# Shaping a nanobody against a Roadblock/LC7 domain

A glutamate near the end of the target, a bacterial Roadblock/LC7 domain-containing protein, hydrogen-bonds to the backbone of two loops of our starting nanobody. Around it lies a helical surface of mixed charged and hydrophobic side chains. Every structure and outcome here comes from computation, with no assay behind it.

Target sequence: MTFLVFLAYYFIMPFEKLLKDLVEKIDAKGAILLDWEGESVVHYGTIDEYDLKVLGAYQVIILNHFKNVRNRDNIKYFQMKFSDSVIQFLPINNDYYVFLFFQNKESAPRAFHNLQQVVDVFAREIA

Starting nanobody: QVQLVESGGGLVQPGRSLRLSCAASGYLAEYRGKAWYRQAPGKQRELVASIKLIGKTKYADSVKGRFTISRDNGKNTVYLQMNSLKPEDTAVYYCNVVDEDYWGQGTQVTVSS

Co-folded model of the target and the binder:
Amino acid sequence: MTFLVFLAYYFIMPFEKLLKDLVEKIDAKGAILLDWEGESVVHYGTIDEYDLKVLGAYQVIILNHFKNVRNRDNIKYFQMKFSDSVIQFLPINNDYYVFLFFQNKESAPRAFHNLQQVVDVFAREIA
Amino acid sequence: QVQLVESGGGLVQPGRSLRLSCAASGYLAEYRGKAWYRQAPGKQRELVASIKLIGKTKYADSVKGRFTISRDNGKNTVYLQMNSLKPEDTAVYYCNVVDEDYWGQGTQVTVSS
């Protein structure tokens, strides 16, 4: 509760704008900042909002499953390539994650580079 | 690739106020935490105040209650409001990106009768 009130006052507007800049820079379909439970903190994109949130939540569930299997290594990121799309999912820290969805598979290296830069900003500014 | 430009320095009498501005430009500059440092002649550069994107602030003990760091909503500008200025506040004030080697050119503040 206290953290959510703090989050509302201090995170939403600048972090939504950061996601907007990312999405537009790489011509992505959507990006979302998620908490440890898979709930949307902020999001941006042209993809349907419900679909983006559901996709993001499933990625957090997948990650938490690997944590529950007693994995000693920290997952740095994962990517899934589909017939017509790519997702990239990066942890910021133990409590937050960024999910990026795009369709131009040739953009994957450029997308990953820009996503890492955004994650670095989140990590520095949340701590 | 981040550029910082300070402004607002000047000569003022003790007890008066000044407001410094730091305009930032460059890749992701608006999302990075900013700080004000100062350096008086013959002294080491010292932290005055800092502000993160989330609004968390820090202040040097010597300026608490007199100085206020702030940031424009959604803008690339950070401010230092300096009230109740004292001669010991005389220094060149530098804007900096927190934990990064991006610095402005500095702006002189002189507090003197």

Numbering runs sequentially along each chain, without an antibody scheme. Each mutant is made from the template, the best nanobody so far.

## CDR1 and its neighbouring loops

Q: Does the mutant with p.Tyr31Asn and p.Ile54Asn gain or lose affinity?

A: It loses predicted affinity. In CDR1, Tyr31 hydrogen-bonds to target Lys17 and Asp21 and rests against Leu18; in CDR2, Ile54 meets target Phe11 and Phe15. The mutant cannot be placed reliably. Small, polar asparagines probably cover these surfaces poorly, though either change could be responsible.

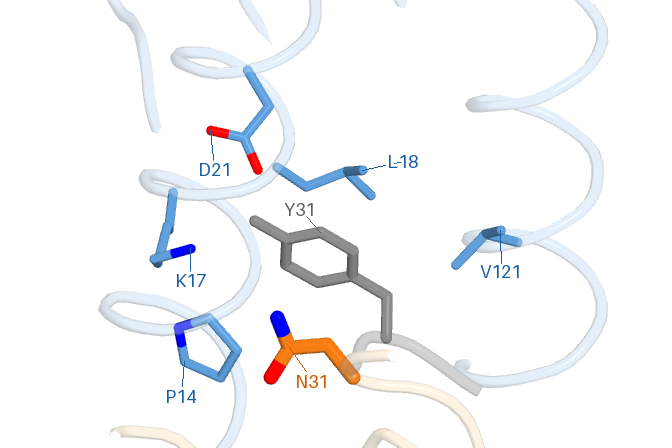
The p.Tyr31Asn change overlaid on the template pose, with the old side chain gray, the new one orange, and target residues including Lys17, Leu18 and Asp21 blue. Dashes in these pictures mark polar contacts in a single prediction; a bond that most other predictions lack is treated as absent in the text.

Q: Any binding penalty from p.Tyr27Arg with p.Tyr31Leu?

A: Yes, a predicted penalty. Tyr27 in CDR1 lies against target Lys25 and Gln117 and hydrogen-bonds to Asn114. No dependable pose emerges, but arginine might repel that lysine, and leucine cannot make Tyr31's side-chain hydrogen bonds.

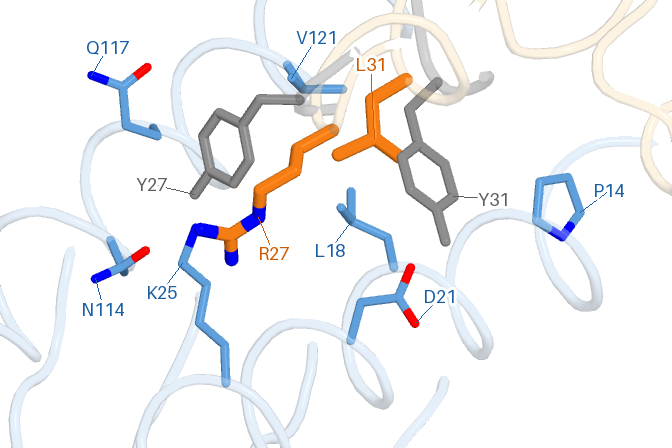
Overlay of p.Tyr27Arg and p.Tyr31Leu on the template pose, near target Asp21, Lys25 and Asn114.

Q: How does p.Arg32Tyr affect the thermodynamic favourability of binding?

A: Computed favourability goes up, and this mutant becomes the template. Arg32 in CDR1 only grazes target Glu125, whereas tyrosine hydrogen-bonds to target Asp120 and lies against Val121 and Arg124. Binder Val98 also gains a backbone hydrogen bond to that arginine. A neutral ring plausibly suits this spot better than another positive charge.

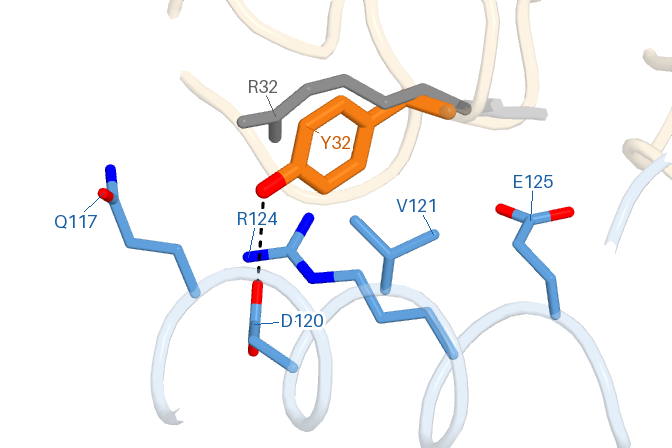
The p.Arg32Tyr change beside target Asp120, Val121 and Arg124.

Q: A basic question: what do p.Tyr32Pro and p.Glu100Asp do to affinity?

A: They sharply reduce predicted affinity, leaving the pose uncertain. Proline lacks the hydroxyl that reaches target Asp120 and may distort the loop. In CDR3, the shorter aspartate may struggle to keep Glu100's salt bridge with target Arg124.

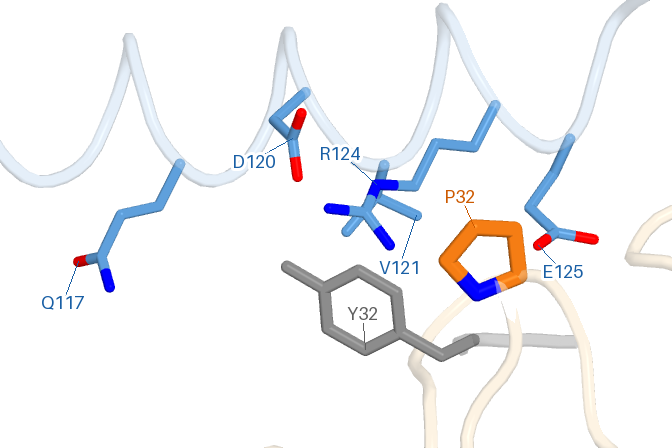
Overlay of p.Tyr32Pro on the template pose, near target Asp120, Val121 and Arg124.

Q: If we swap in p.Tyr27His and p.Tyr31His, does the binder hold on any differently?

A: Yes, its modelled hold is far weaker, with no trustworthy pose. Histidine is aromatic but shorter than tyrosine, so it may miss target Asn114 from position 27, or target Lys17 and Asp21 from position 31.

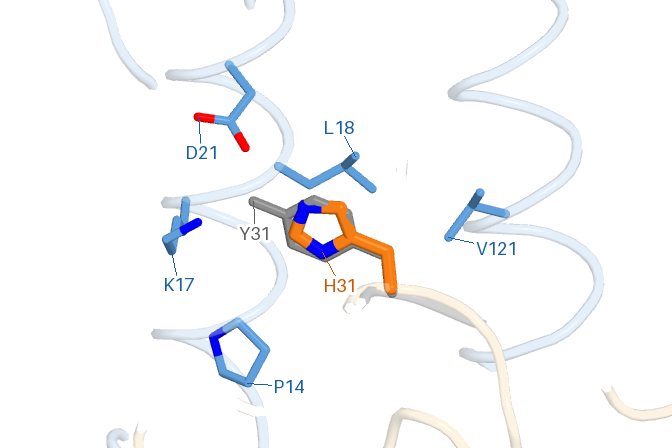
Overlay of p.Tyr31His on the template pose, near target Lys17, Leu18 and Asp21.

Q: Is affinity gained or lost with p.Tyr32Asp and p.Asp99Tyr?

A: Much predicted affinity is lost, and the new contacts are unclear. Aspartate removes the ring lying on target Val121 and Arg124 and may repel Asp120. Asp99 in CDR3 only brushes target Arg124, but a bulky replacement could matter too.

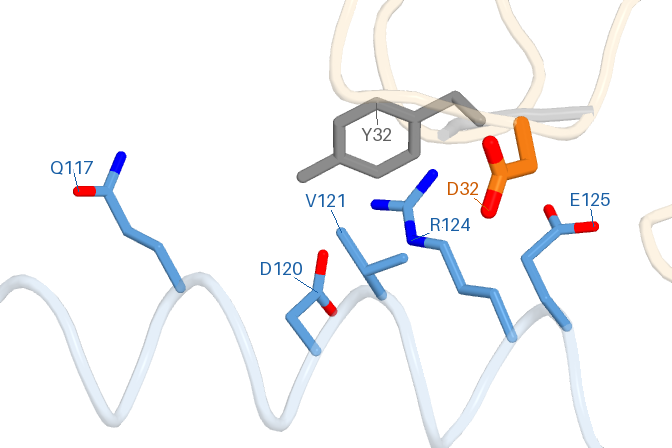
Overlay of p.Tyr32Asp on the template pose, near target Asp120, Val121 and Arg124.

## Where CDR1 and CDR2 meet target Glu125

Q: Is there a binding penalty for p.Tyr31Met with p.Leu53Ile?

A: Yes, a large computed penalty, and no convincing pose. Methionine cannot reproduce Tyr31's hydrogen bonds to target Lys17 and Asp21. Leu53 in CDR2 touches target Pro14, Phe15 and Glu125, bonding to the last through its backbone; isoleucine's different branching might alter that fit.

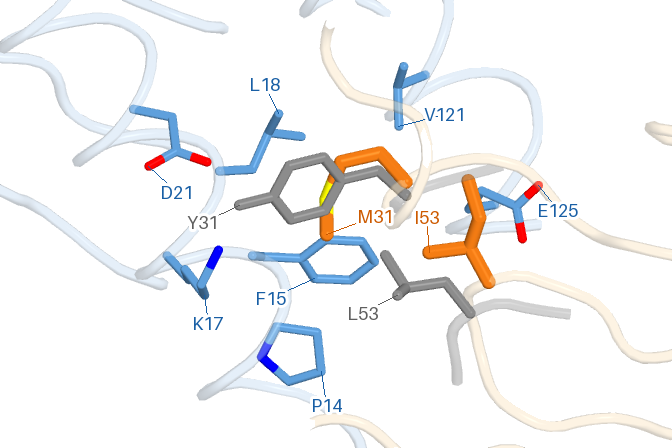
Overlay of p.Tyr31Met and p.Leu53Ile on the template pose, near target Phe15, Lys17, Asp21 and Glu125.

Q: What happens to binding favourability with p.Tyr32Leu and p.Leu53Val?

A: It is predicted to rise, and both changes enter the template. Val53 keeps all of leucine's contacts with a smaller side chain. Leu32 gives up the hydrogen bond to target Asp120 and only skims Val121 and Glu125, so the contacts do not explain the gain.

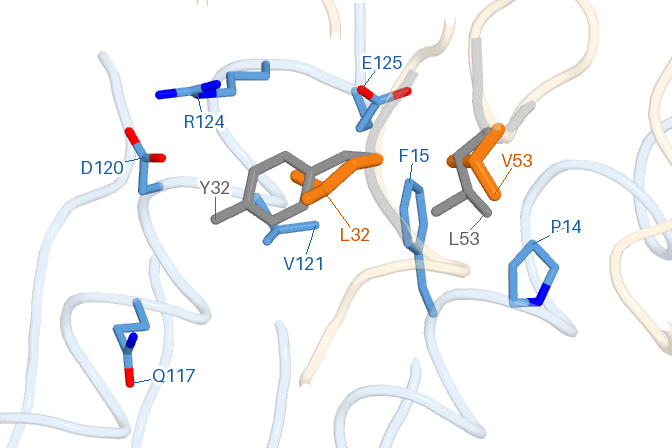
The p.Tyr32Leu and p.Leu53Val changes among target Pro14, Phe15, Val121 and Glu125.

Q: Put simply, what does the reversal p.Leu32Tyr do to affinity?

A: It greatly reduces predicted affinity. Leucine's faint contacts with target Val121 and Glu125 give way to an uncertain pose. That is surprising, since Tyr32 fits when the binder carries Leu53. The two positions may be coupled, though the contacts do not show how.

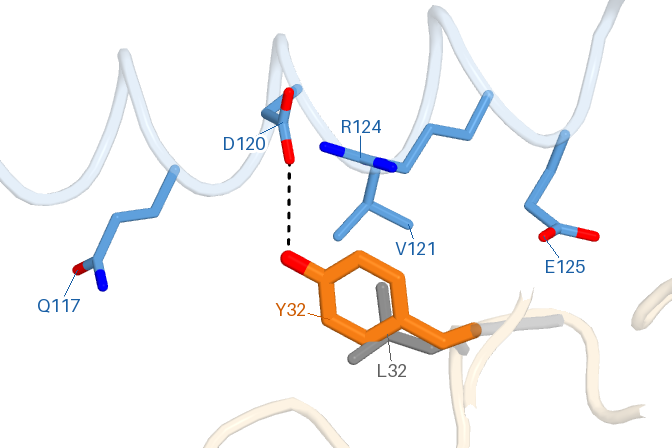
The p.Leu32Tyr change beside target Val121, Arg124 and Glu125.

Q: With p.Tyr27His and p.Val53Tyr swapped in, is the binder's grip any different?

A: Yes, its expected grip is much weaker, and its placement is unresolved. Histidine may lose Tyr27's bond to target Asn114. A large ring at binder position 53 could also crowd the spot where valine meets target Pro14, Phe15 and Glu125.

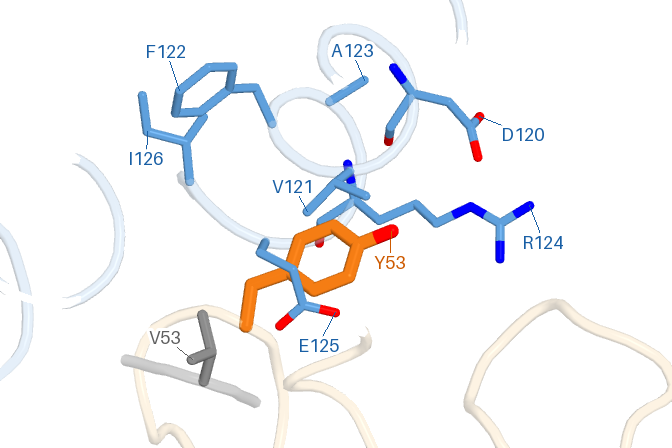
Overlay of p.Val53Tyr on the template pose, near target Val121, Arg124 and Glu125.

Q: Does the mutant carrying p.Tyr31Leu and p.Leu32Asp gain or lose affinity?

A: It loses heavily in predicted affinity and has no reliable pose. Leucine lacks the hydroxyl for bonding to target Lys17 and Asp21. Aspartate, replacing a lightly engaged leucine, may be repelled by target Glu125.

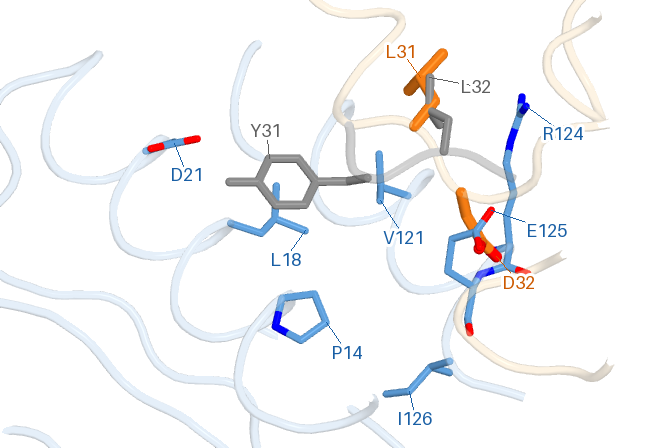
Overlay of p.Tyr31Leu and p.Leu32Asp on the template pose, near target Leu18, Asp21 and Glu125.

## CDR2 and the ends of the target chain

Q: Any binding penalty from p.Ile54Thr?

A: None; it is a predicted bonus, and Thr54 joins the template. Isoleucine touches target Phe11 and Phe15, while threonine touches only Phe15. A smaller, more polar side chain may sit more comfortably here, but no new contact accounts for the gain.

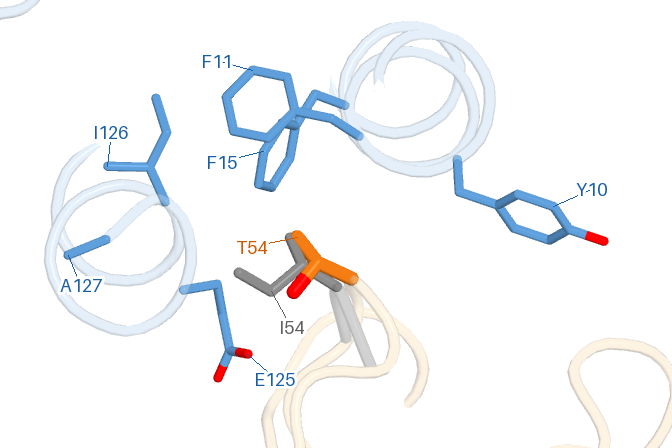
The p.Ile54Thr change beside target Phe11 and Phe15.

Q: How does binding favourability respond to p.Lys52Leu?

A: Computed favourability falls steeply, with no settled pose. Lys52 lies along target Glu125 and hydrogen-bonds to the backbone of Arg124 and Ala127. Leucine's side chain cannot donate such bonds, which suggests that the lysine's amino group anchors the target's tail.

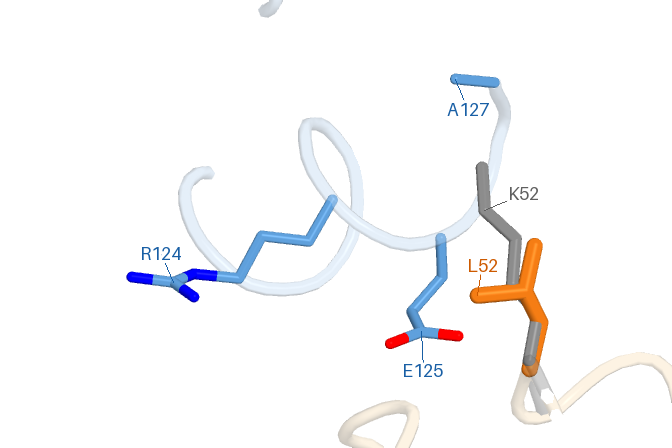
The p.Lys52Leu change beside target Arg124, Glu125 and Ala127.

## CDR1 across the helices

Q: Excuse the basic question, but what do p.Ala29Tyr and p.Glu30Ile do to affinity?

A: They raise predicted affinity, and both enter the template. Glu30 forms a salt bridge with target Lys17 but sits near the like-charged Asp21. Ile30 makes no lasting contact, nor does either residue at position 29.

Nearby, binder Leu28 shifts from target Val121 to Val118, binder Leu32 gains target Arg124, and binder Tyr27 leaves target Gln117. Relief of repulsion or a resettled loop may help, but neither change can be credited alone.

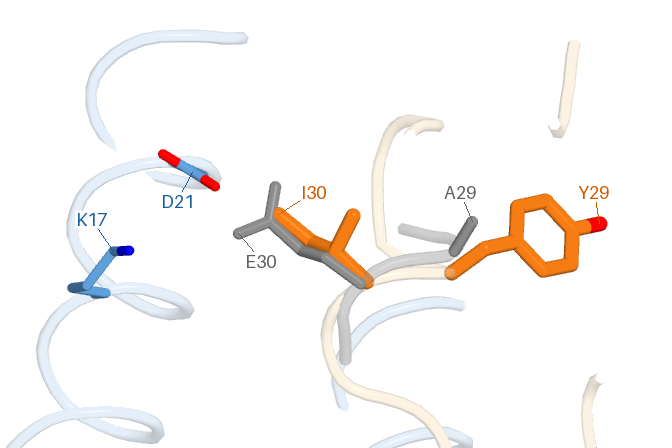
The p.Ala29Tyr and p.Glu30Ile changes with target Lys17 and Asp21.

Q: If we swap p.Leu32Tyr into this template, does the binder hold on differently?

A: Not really; modelled binding is about the same, and Leu32 stays. Leucine now rests on target Val121 and Arg124. Tyrosine keeps both and adds a hydrogen bond to target Asp120, without evident benefit. Its earlier heavy cost therefore seems to depend on the surrounding loops.

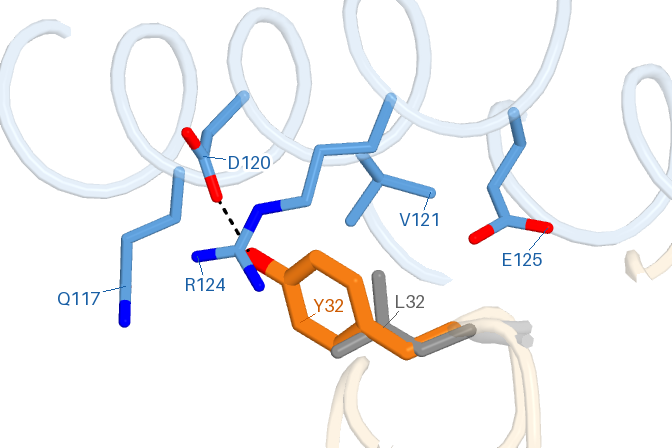
The p.Leu32Tyr change beside target Asp120, Val121 and Arg124.

Q: Does the p.Tyr27Phe mutant gain or lose affinity?

A: It loses predicted affinity, so Tyr27 stays. Phenylalanine still lies against target Asp21 and Lys25, but the hydrogen bond to Asn114 disappears, and binder Leu28 loses target Val118. Only a hydroxyl is removed, suggesting that its bond helps position the loop.

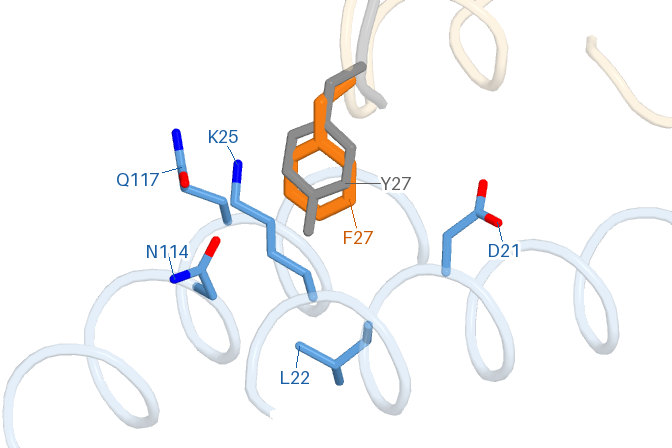
The p.Tyr27Phe change beside target Asp21, Lys25 and Asn114.

## The whole interface

The best design carries p.Ala29Tyr, p.Glu30Ile, p.Arg32Leu, p.Leu53Val and p.Ile54Thr. Its interface is confidently modelled, and its predicted binding is far better than the starting nanobody's.

Final nanobody: QVQLVESGGGLVQPGRSLRLSCAASGYLYIYLGKAWYRQAPGKQRELVASIKVTGKTKYADSVKGRFTISRDNGKNTVYLQMNSLKPEDTAVYYCNVVDEDYWGQGTQVTVSS

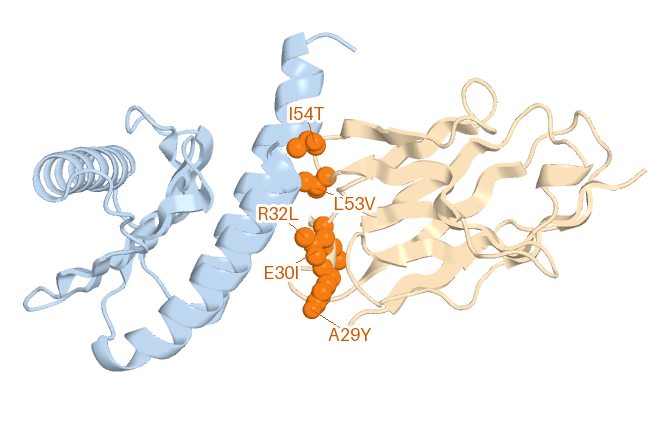
The final complex, with the target pale blue, the binder pale orange, and side chains that differ from the start as orange spheres.

In CDR1, the predictions favour Tyr27, whose hydroxyl reaches target Asn114, and Tyr31, which bonds to target Lys17 and Asp21. Every mutant lacking Tyr31 fares worse, although each carries a second change. Binder position 32 suits leucine or, depending on context, tyrosine against target Val121 and Arg124. Binder Tyr29 and Ile30 are favoured as a pair despite making no steady contact.

In CDR2, the predictions favour Lys52 for bonding to the target backbone, then compact Val53 and Thr54 by target Phe15. The backbones of binder Gly33 and Val53 hold target Glu125, while Val98 and Glu100 in CDR3 engage target Arg124.

They argue most directly against removing the binder's Tyr27 hydroxyl or trading Lys52 for leucine. On the weaker evidence of paired changes, they also discourage proline or aspartate at binder position 32, a bulky ring at 53 and a shorter acid at 100.